Designing an antibody against glutaredoxin

This site on glutaredoxin poses a problem of mixed chemistry. Aromatic and aliphatic side chains lie beside charged groups and exposed backbone, so a binder has to cover the nonpolar surface without stripping polar atoms of water and leaving them unpaired.

Target sequence: MELKEQIINDIKTNSIMLYMKGTPEMPQCGFSNAVVQVLNHYGVEYNSTNVLADPEIRVKLSEYSNWPTIPQLFVKGELIGGADIAMELHNNGQLLDILDSPGEKIE

Starting antibody Fv: VH: QVQLVQSGAEVKKPGASVKVSCKASGYTSTDLSINWMRQAPGQGLEWMGWIFPSERATKYADKFQGRVTFTLDTSISTAYMELSRLRSDDTAVYYCARLKPGVLVPAYWGQGTLVTVSS VL: DVVMTQSPLSLPVTLGQPASISCRSSQSLLTLNGNTNLHWYLQKPGQSPQLLIYKVSNRLSGVPDRFSGSGSGTDFTLKISRVEAEDVGVYYCMQNSIESSTFGQGTKLEIK

Numbering is sequential along each chain. Antibody residues are marked heavy or light, and all others belong to the target. In the starting design, heavy Trp50, heavy Phe52, heavy Leu99, heavy Leu104 and light Ile98 gathered around the target loop carrying Trp67 and Pro68. Heavy Glu55 formed salt bridges with Lys21 and Arg58, and heavy Arg98 with Glu88.

Each trial was compared with the baseline, the best design up to that point. All structures and effects described here were predicted by computation, and none was measured.

Trial 1. Heavy G102L, in CDR-H3, was predicted to improve binding greatly. The glycine had only grazed Ile80 and Ile85, whereas the leucine packed against the target's helical Leu89 and Ile98, probably burying nonpolar surface that glycine could not cover. Elsewhere, heavy Pro101 reached Ile85, heavy Ser33 gained hydrogen bonds to Asp84, and heavy Asp31 no longer sat near the like charges of Asp84 and Glu88. This variant became the baseline.

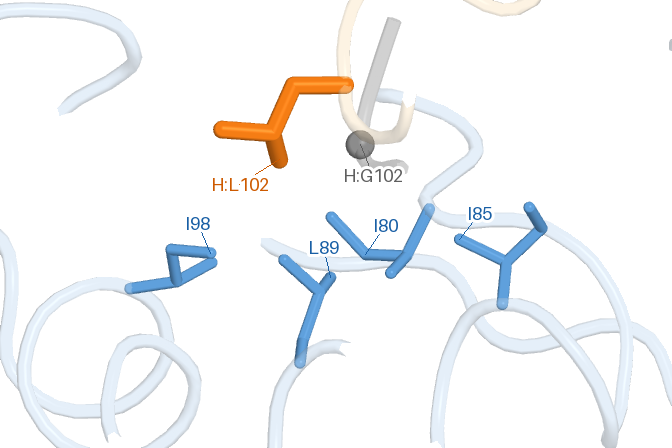
Heavy G102L is shown with the old residue in gray, the new one in orange, and target Ile80, Ile85, Leu89 and Ile98 in blue. Throughout, dashed lines are the polar contacts of just the one model drawn; the discussion ignores those that don't recur across predictions.

Trial 2. Heavy T28N, in CDR-H1, was predicted to be harmless but no improvement. The threonine had brushed Glu88, and the asparagine rested against Asn91. Exchanging these small polar side chains apparently mattered little, and the baseline stood.

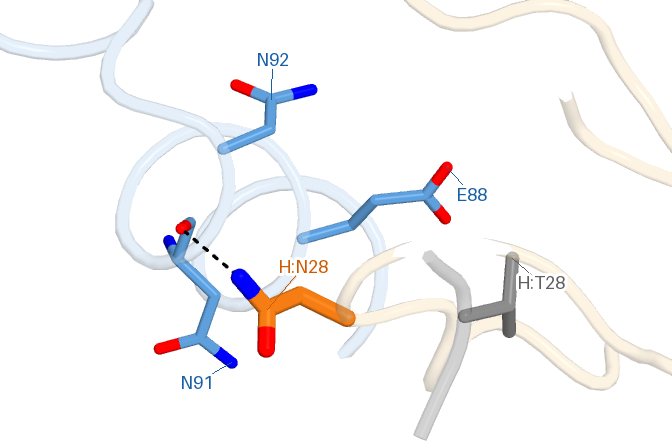
Heavy T28N is shown with target Glu88, Asn91 and Asn92.

Trial 3. Heavy S54D with light L32I was predicted to impair binding. In CDR-H2, the aspartate kept the serine's packing against Phe31 and Thr69, but traded a hydrogen bond to the Ile70 backbone for one to Thr69 and brought negative charge near Asp84. In CDR-L1, the isoleucine held Tyr64 but lost Glu63. Either repulsion or reduced packing could have been responsible, and neither mutation was kept.

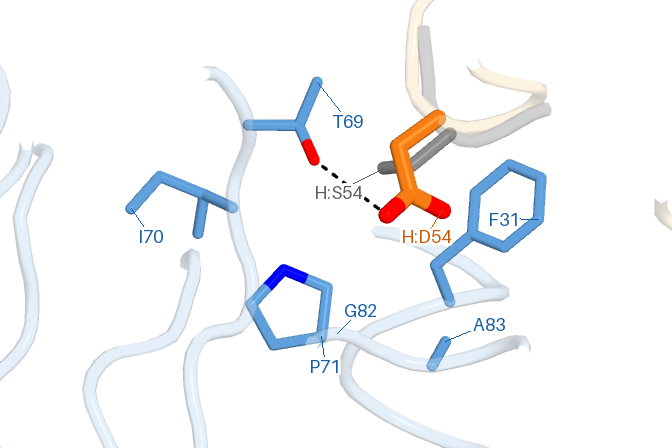
Heavy S54D is shown with target Phe31, Thr69, Ile70 and their neighbors.

Trial 4. For heavy S29Y with light N96Y, the predicted effect was strongly negative. Heavy Ser29, in CDR-H1, had made no consistent target contact, and light Asn96, in CDR-L3, had only skimmed Asn66. The variant could not be placed reliably on the target, so no new contacts were available to explain the loss. The pair was dropped.

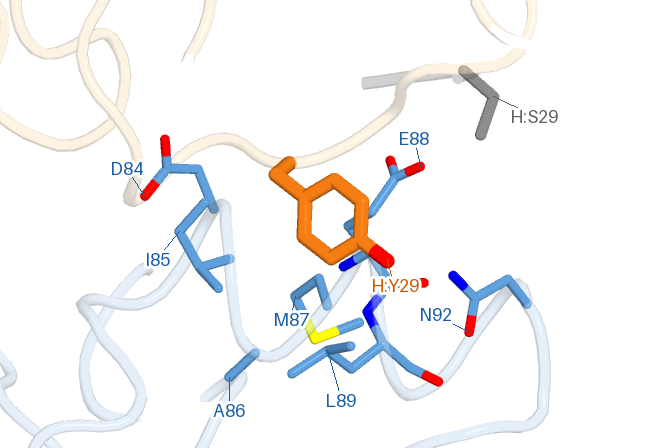
Heavy S29Y is shown near target Asp84 to Leu89, with the variant laid onto the earlier design's pose.

Trial 5. Heavy P53F, in CDR-H2, was predicted to be helpful. The proline had packed against Asp84, and the phenylalanine kept that contact while extending to Phe31. This aromatic packing plausibly outweighed the loss of hydrogen bonds between the heavy Ser33 backbone and Asp84 and between heavy Ser54 and the Ile70 backbone. Heavy Glu55 now bonded to that backbone, and heavy Asp31 returned against Asp84. The mutation joined the baseline.

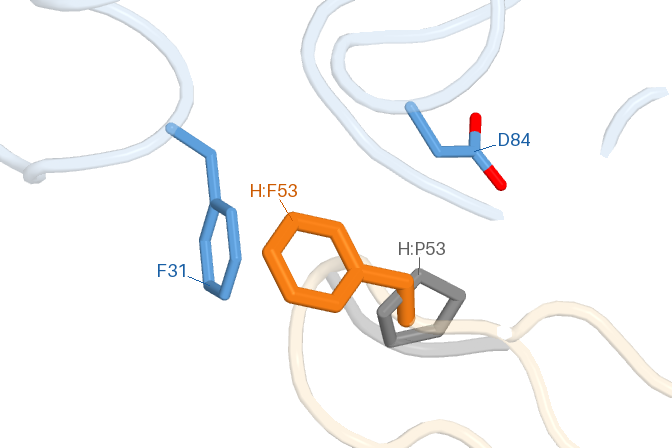
Heavy P53F is shown with target Phe31 and Asp84.

Trial 6. With heavy F52T, predicted affinity was lower. This CDR-H2 ring had lain across Trp67, Pro68 and Thr69, while the threonine scarcely reached Thr69 and Asp84. Heavy Ser54 also lost its packing against Phe31 and Thr69, although it regained its bond to Ile70. A small polar side chain seemingly could not replace the broad aromatic face, so phenylalanine stayed.

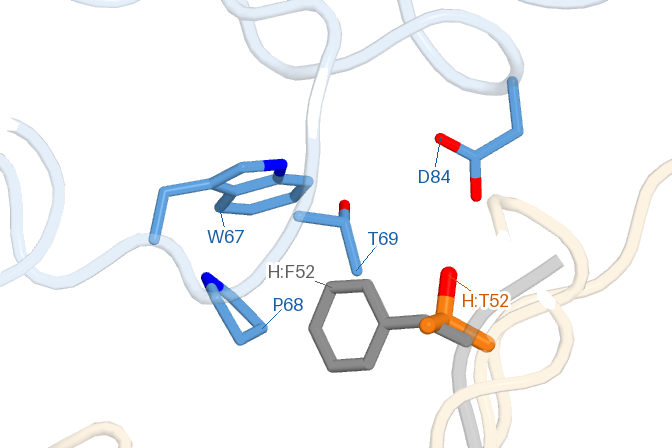
Heavy F52T is shown with target Trp67, Pro68, Thr69 and Asp84.

Trial 7. Light S97D, in CDR-L3, was predicted to be neutral. Serine and aspartate both made only glancing contact with Asn66, so the added charge had no evident partner. The baseline was unchanged.

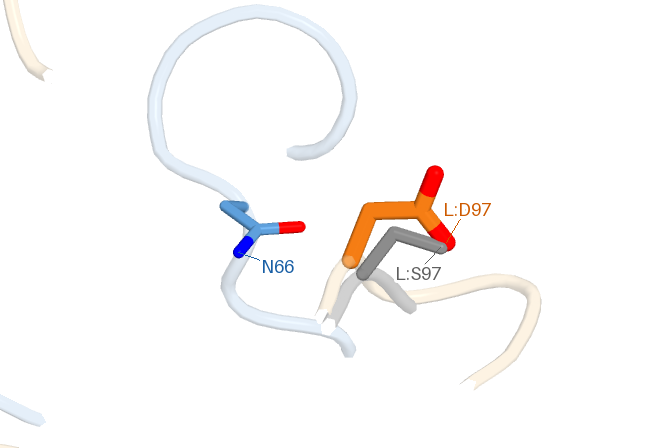
Light S97D is shown with target Asn66.

Trial 8. Heavy T28N, now on the baseline containing heavy Phe53, again left predicted affinity about the same. Here the threonine had no stable contact, while the asparagine packed against Glu88 and hydrogen-bonded to it. Such a bond may do little more than replace one to water. The mutation was not kept.

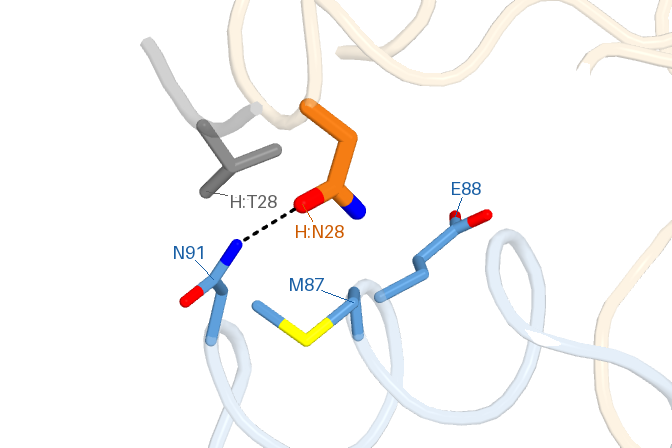
Heavy T28N is shown with target Met87, Glu88 and Asn91, with the old binder laid onto the new pose.

Trial 9. Light N33V with light N96H was predicted to be harmful. In CDR-L1, the valine still packed against Tyr64 but could not make the asparagine's hydrogen bond to its backbone. Light His96 gained a bond to Asn66 through its own backbone, and heavy Leu104 lost contact with Ile85. Leaving the Tyr64 backbone unpaired was a plausible cost, though the mutations were not tested separately. Both were discarded.

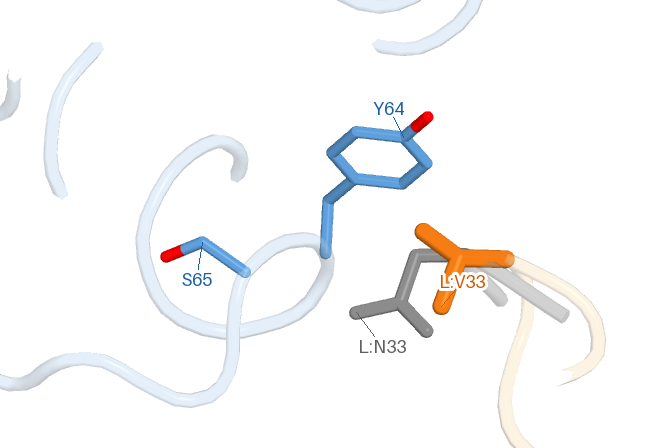
Light N33V is shown with target Tyr64 and Ser65.

Trial 10. Heavy R56L with heavy R98L was predicted to be harmless. Heavy Arg56, in CDR-H2, had hardly touched Phe31, but heavy Arg98, in CDR-H3, had formed the salt bridge to Glu88. Neither leucine held a steady contact. Heavy Tyr27 now packed against Glu88 and heavy Thr28 hydrogen-bonded to it, perhaps compensating for the bridge. The baseline kept its arginines.

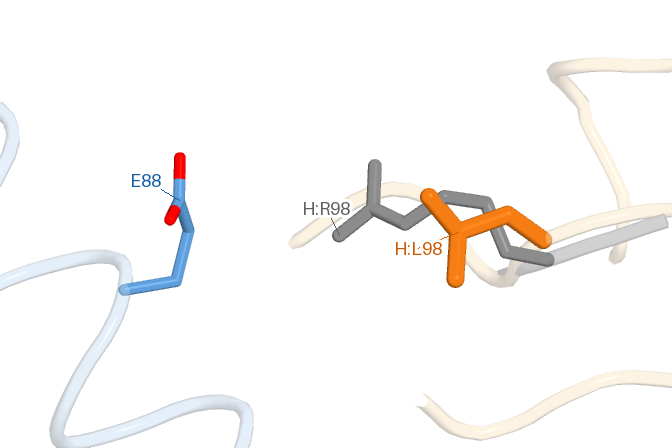
Heavy R98L is shown with target Glu88.

Trial 11. For light N37V, in CDR-L1, the predicted effect was negligible. The polar and nonpolar side chains alike only brushed Asn66, which suggested a peripheral position. The mutation was not carried forward.

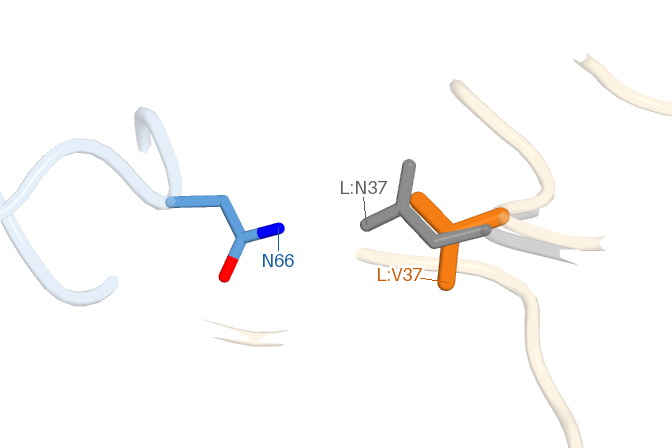
Light N37V is shown with target Asn66.

Trial 12. Heavy R98K with light I98W left predicted affinity essentially unchanged. The lysine preserved the salt bridge to Glu88. In CDR-L3, the tryptophan packed against Ser62, Asn66, Trp67 and Pro68, as the isoleucine had, and its backbone still bonded to Asn66. The extra bulk found no new partner, and the baseline stood.

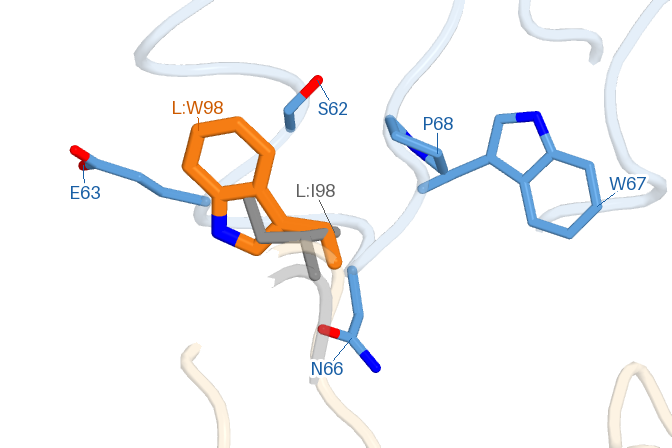
Light I98W is shown with target Ser62, Glu63, Asn66, Trp67 and Pro68.

Trial 13. Light N33W with light N37S was predicted to impair binding. The tryptophan spread over Lys4, Ile8, Lys60, Glu63 and Tyr64 but gave up the hydrogen bond to the Tyr64 backbone. Light Asn35 bonded to that backbone instead, light Leu32 lost its packing against Tyr64, and light Ser37 remained marginal at Asn66. The large ring may have disturbed the fit of CDR-L1, although its effect was not isolated. The pair was rejected.

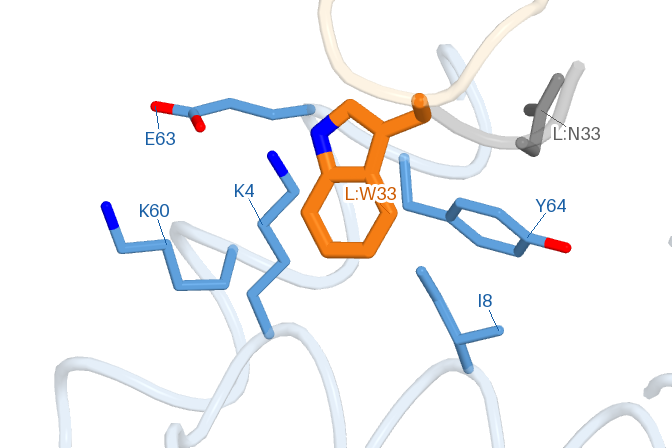
Light N33W is shown with target Lys4, Ile8, Lys60, Glu63 and Tyr64, with the old binder laid onto the new pose.

Trial 14. Light Y54F, in the framework, was predicted to be neutral. Removing the hydroxyl removed a hydrogen bond to Glu107, the target's last residue, and left no persistent contact. That bond appeared dispensable, but with nothing gained the tyrosine stayed.

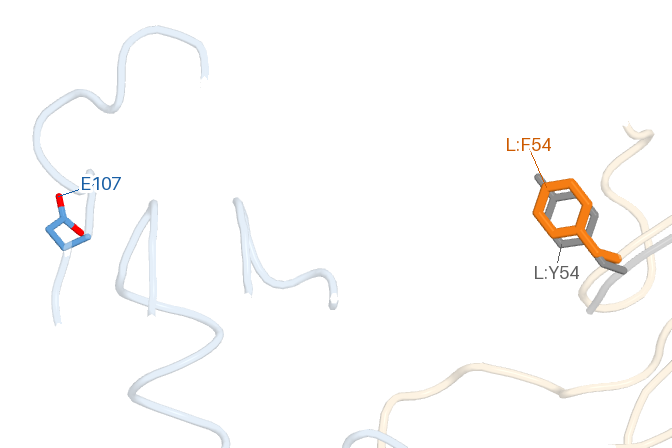
Light Y54F is shown with target Glu107.

Trial 15. Light Y54R was predicted to be harmful. The arginine formed no salt bridge with Glu107 and merely grazed Ile106. Since phenylalanine had lost the same hydrogen bond without penalty, the likelier cause was removal of the ring or introduction of a charge. The baseline was retained.

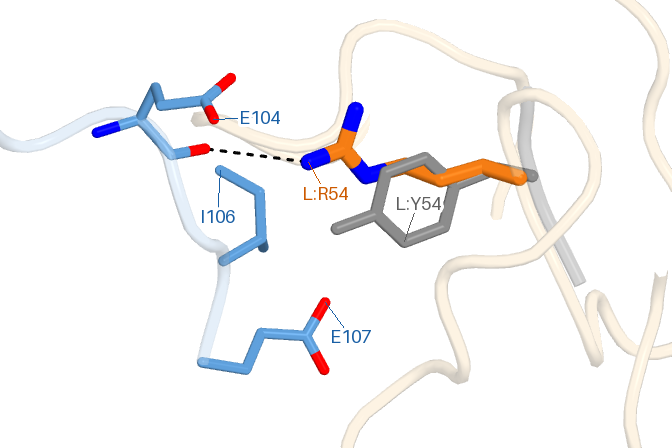
Light Y54R is shown with target Glu104, Ile106 and Glu107.

Trial 16. With heavy L104F, in CDR-H3, predicted affinity was much lower. The phenylalanine kept the leucine's contacts with Trp67, Leu79 and Ile85 and added Ile80 and Gly81. However, heavy Pro101 lost Ile85 and Leu89, and heavy Leu102 exchanged target Ile98 for Ile80. The larger ring seemed to make room for itself by displacing its neighbors from the target's helices. Leucine was kept.

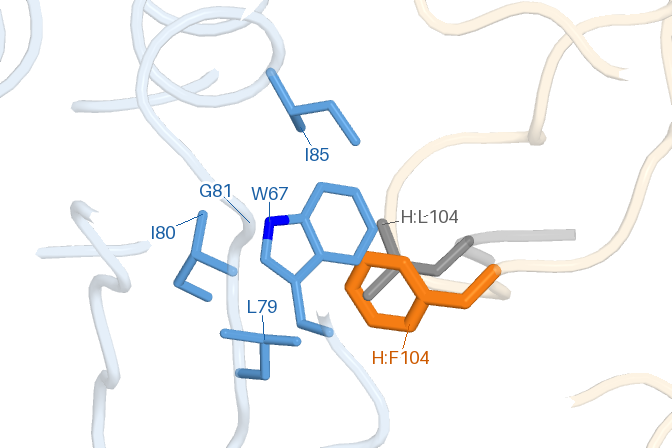
Heavy L104F is shown with target Trp67, Leu79, Ile80, Gly81 and Ile85.

Trial 17. For heavy D31N with light I98L, the predicted effect was positive. In CDR-H1, the aspartate had lain against Asp84, another acid, whereas the neutral asparagine hydrogen-bonded to Glu88. The leucine reproduced the isoleucine's packing and its backbone bond to Asn66. Removing negative charge beside an acidic helix was a reasonable explanation, but neither mutation was tested alone. Both entered the baseline.

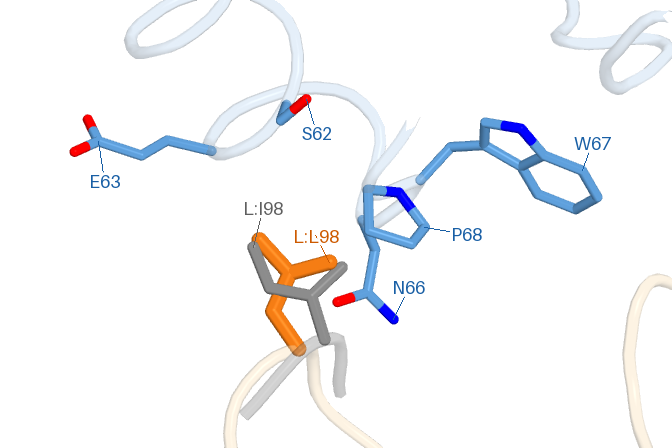
Light I98L is shown with target Ser62, Glu63, Asn66, Trp67 and Pro68.

Trial 18. Heavy S54Y with light N96L was predicted to impair binding severely. The tyrosine kept the serine's contact with Phe31 but left Thr69 for Ala83 and Asp84, while heavy Phe53 lost its contact with Asp84. Light Leu96, like the asparagine before it, scarcely met Asn66. Crowding in CDR-H2 was possible, though a cost from the light chain could not be excluded. Neither mutation was kept.

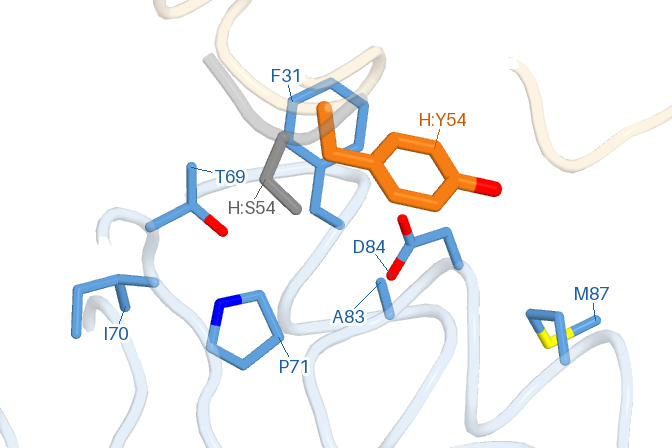
Heavy S54Y is shown with target Phe31, Thr69, Ala83, Asp84 and their neighbors.

The best design overall was the baseline from trial 17, carrying heavy D31N, heavy P53F, heavy G102L and light I98L. Its predicted affinity was far higher than that of the starting design, and its interface was modelled with confidence.

Final sequence: VH: QVQLVQSGAEVKKPGASVKVSCKASGYTSTNLSINWMRQAPGQGLEWMGWIFFSERATKYADKFQGRVTFTLDTSISTAYMELSRLRSDDTAVYYCARLKPLVLVPAYWGQGTLVTVSS VL: DVVMTQSPLSLPVTLGQPASISCRSSQSLLTLNGNTNLHWYLQKPGQSPQLLIYKVSNRLSGVPDRFSGSGSGTDFTLKISRVEAEDVGVYYCMQNSLESSTFGQGTKLEIK

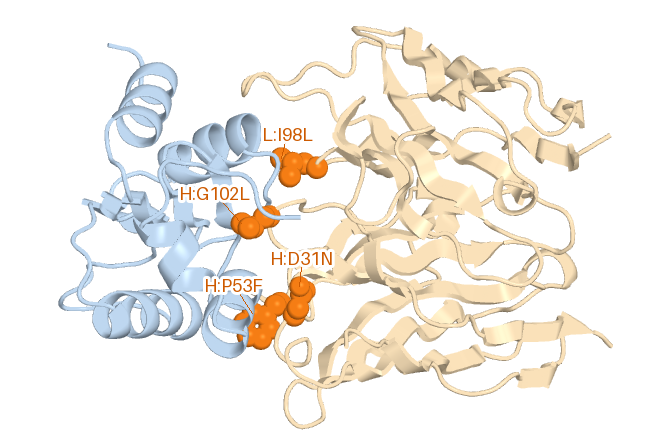
The final complex is shown with the target in pale blue, the binder in pale orange, and side chains that differ from the start as orange spheres.

Against this target, the predictions favored a closely fitted nonpolar core. In CDR-H3, heavy Leu102 covered target Ile80, Leu89, Ile98 and Ile106, supported by heavy Pro101 and by leucine rather than phenylalanine at heavy 104. The loop around Trp67 and Pro68 preferred an aromatic ring at heavy 52, accompanied by heavy Trp50, heavy Leu99 and a hydrophobic residue at light 98, where different shapes were tolerated. Phenylalanine at heavy 53 extended the packing to Phe31.

Around that core, they favored compact, neutral polar residues: heavy Asn31 and heavy Ser33 facing Glu88 and Asp84, heavy Ser54 beside Thr69, and light Asn33 at the Tyr64 backbone. Heavy Glu55 paired with Lys21 and Arg58 but was never varied, while the salt bridge from heavy Arg98 appeared replaceable.

The predictions disfavored extra bulk at heavy 104, threonine at heavy 52 and arginine at light 54. Paired trials also cautioned, less decisively, against an acid or a large ring at heavy 54, tyrosine at heavy 29, and replacement of light Asn33 or light Asn96. Larger side chains were favored where they reached uncovered nonpolar surface and left their neighbors' packing intact.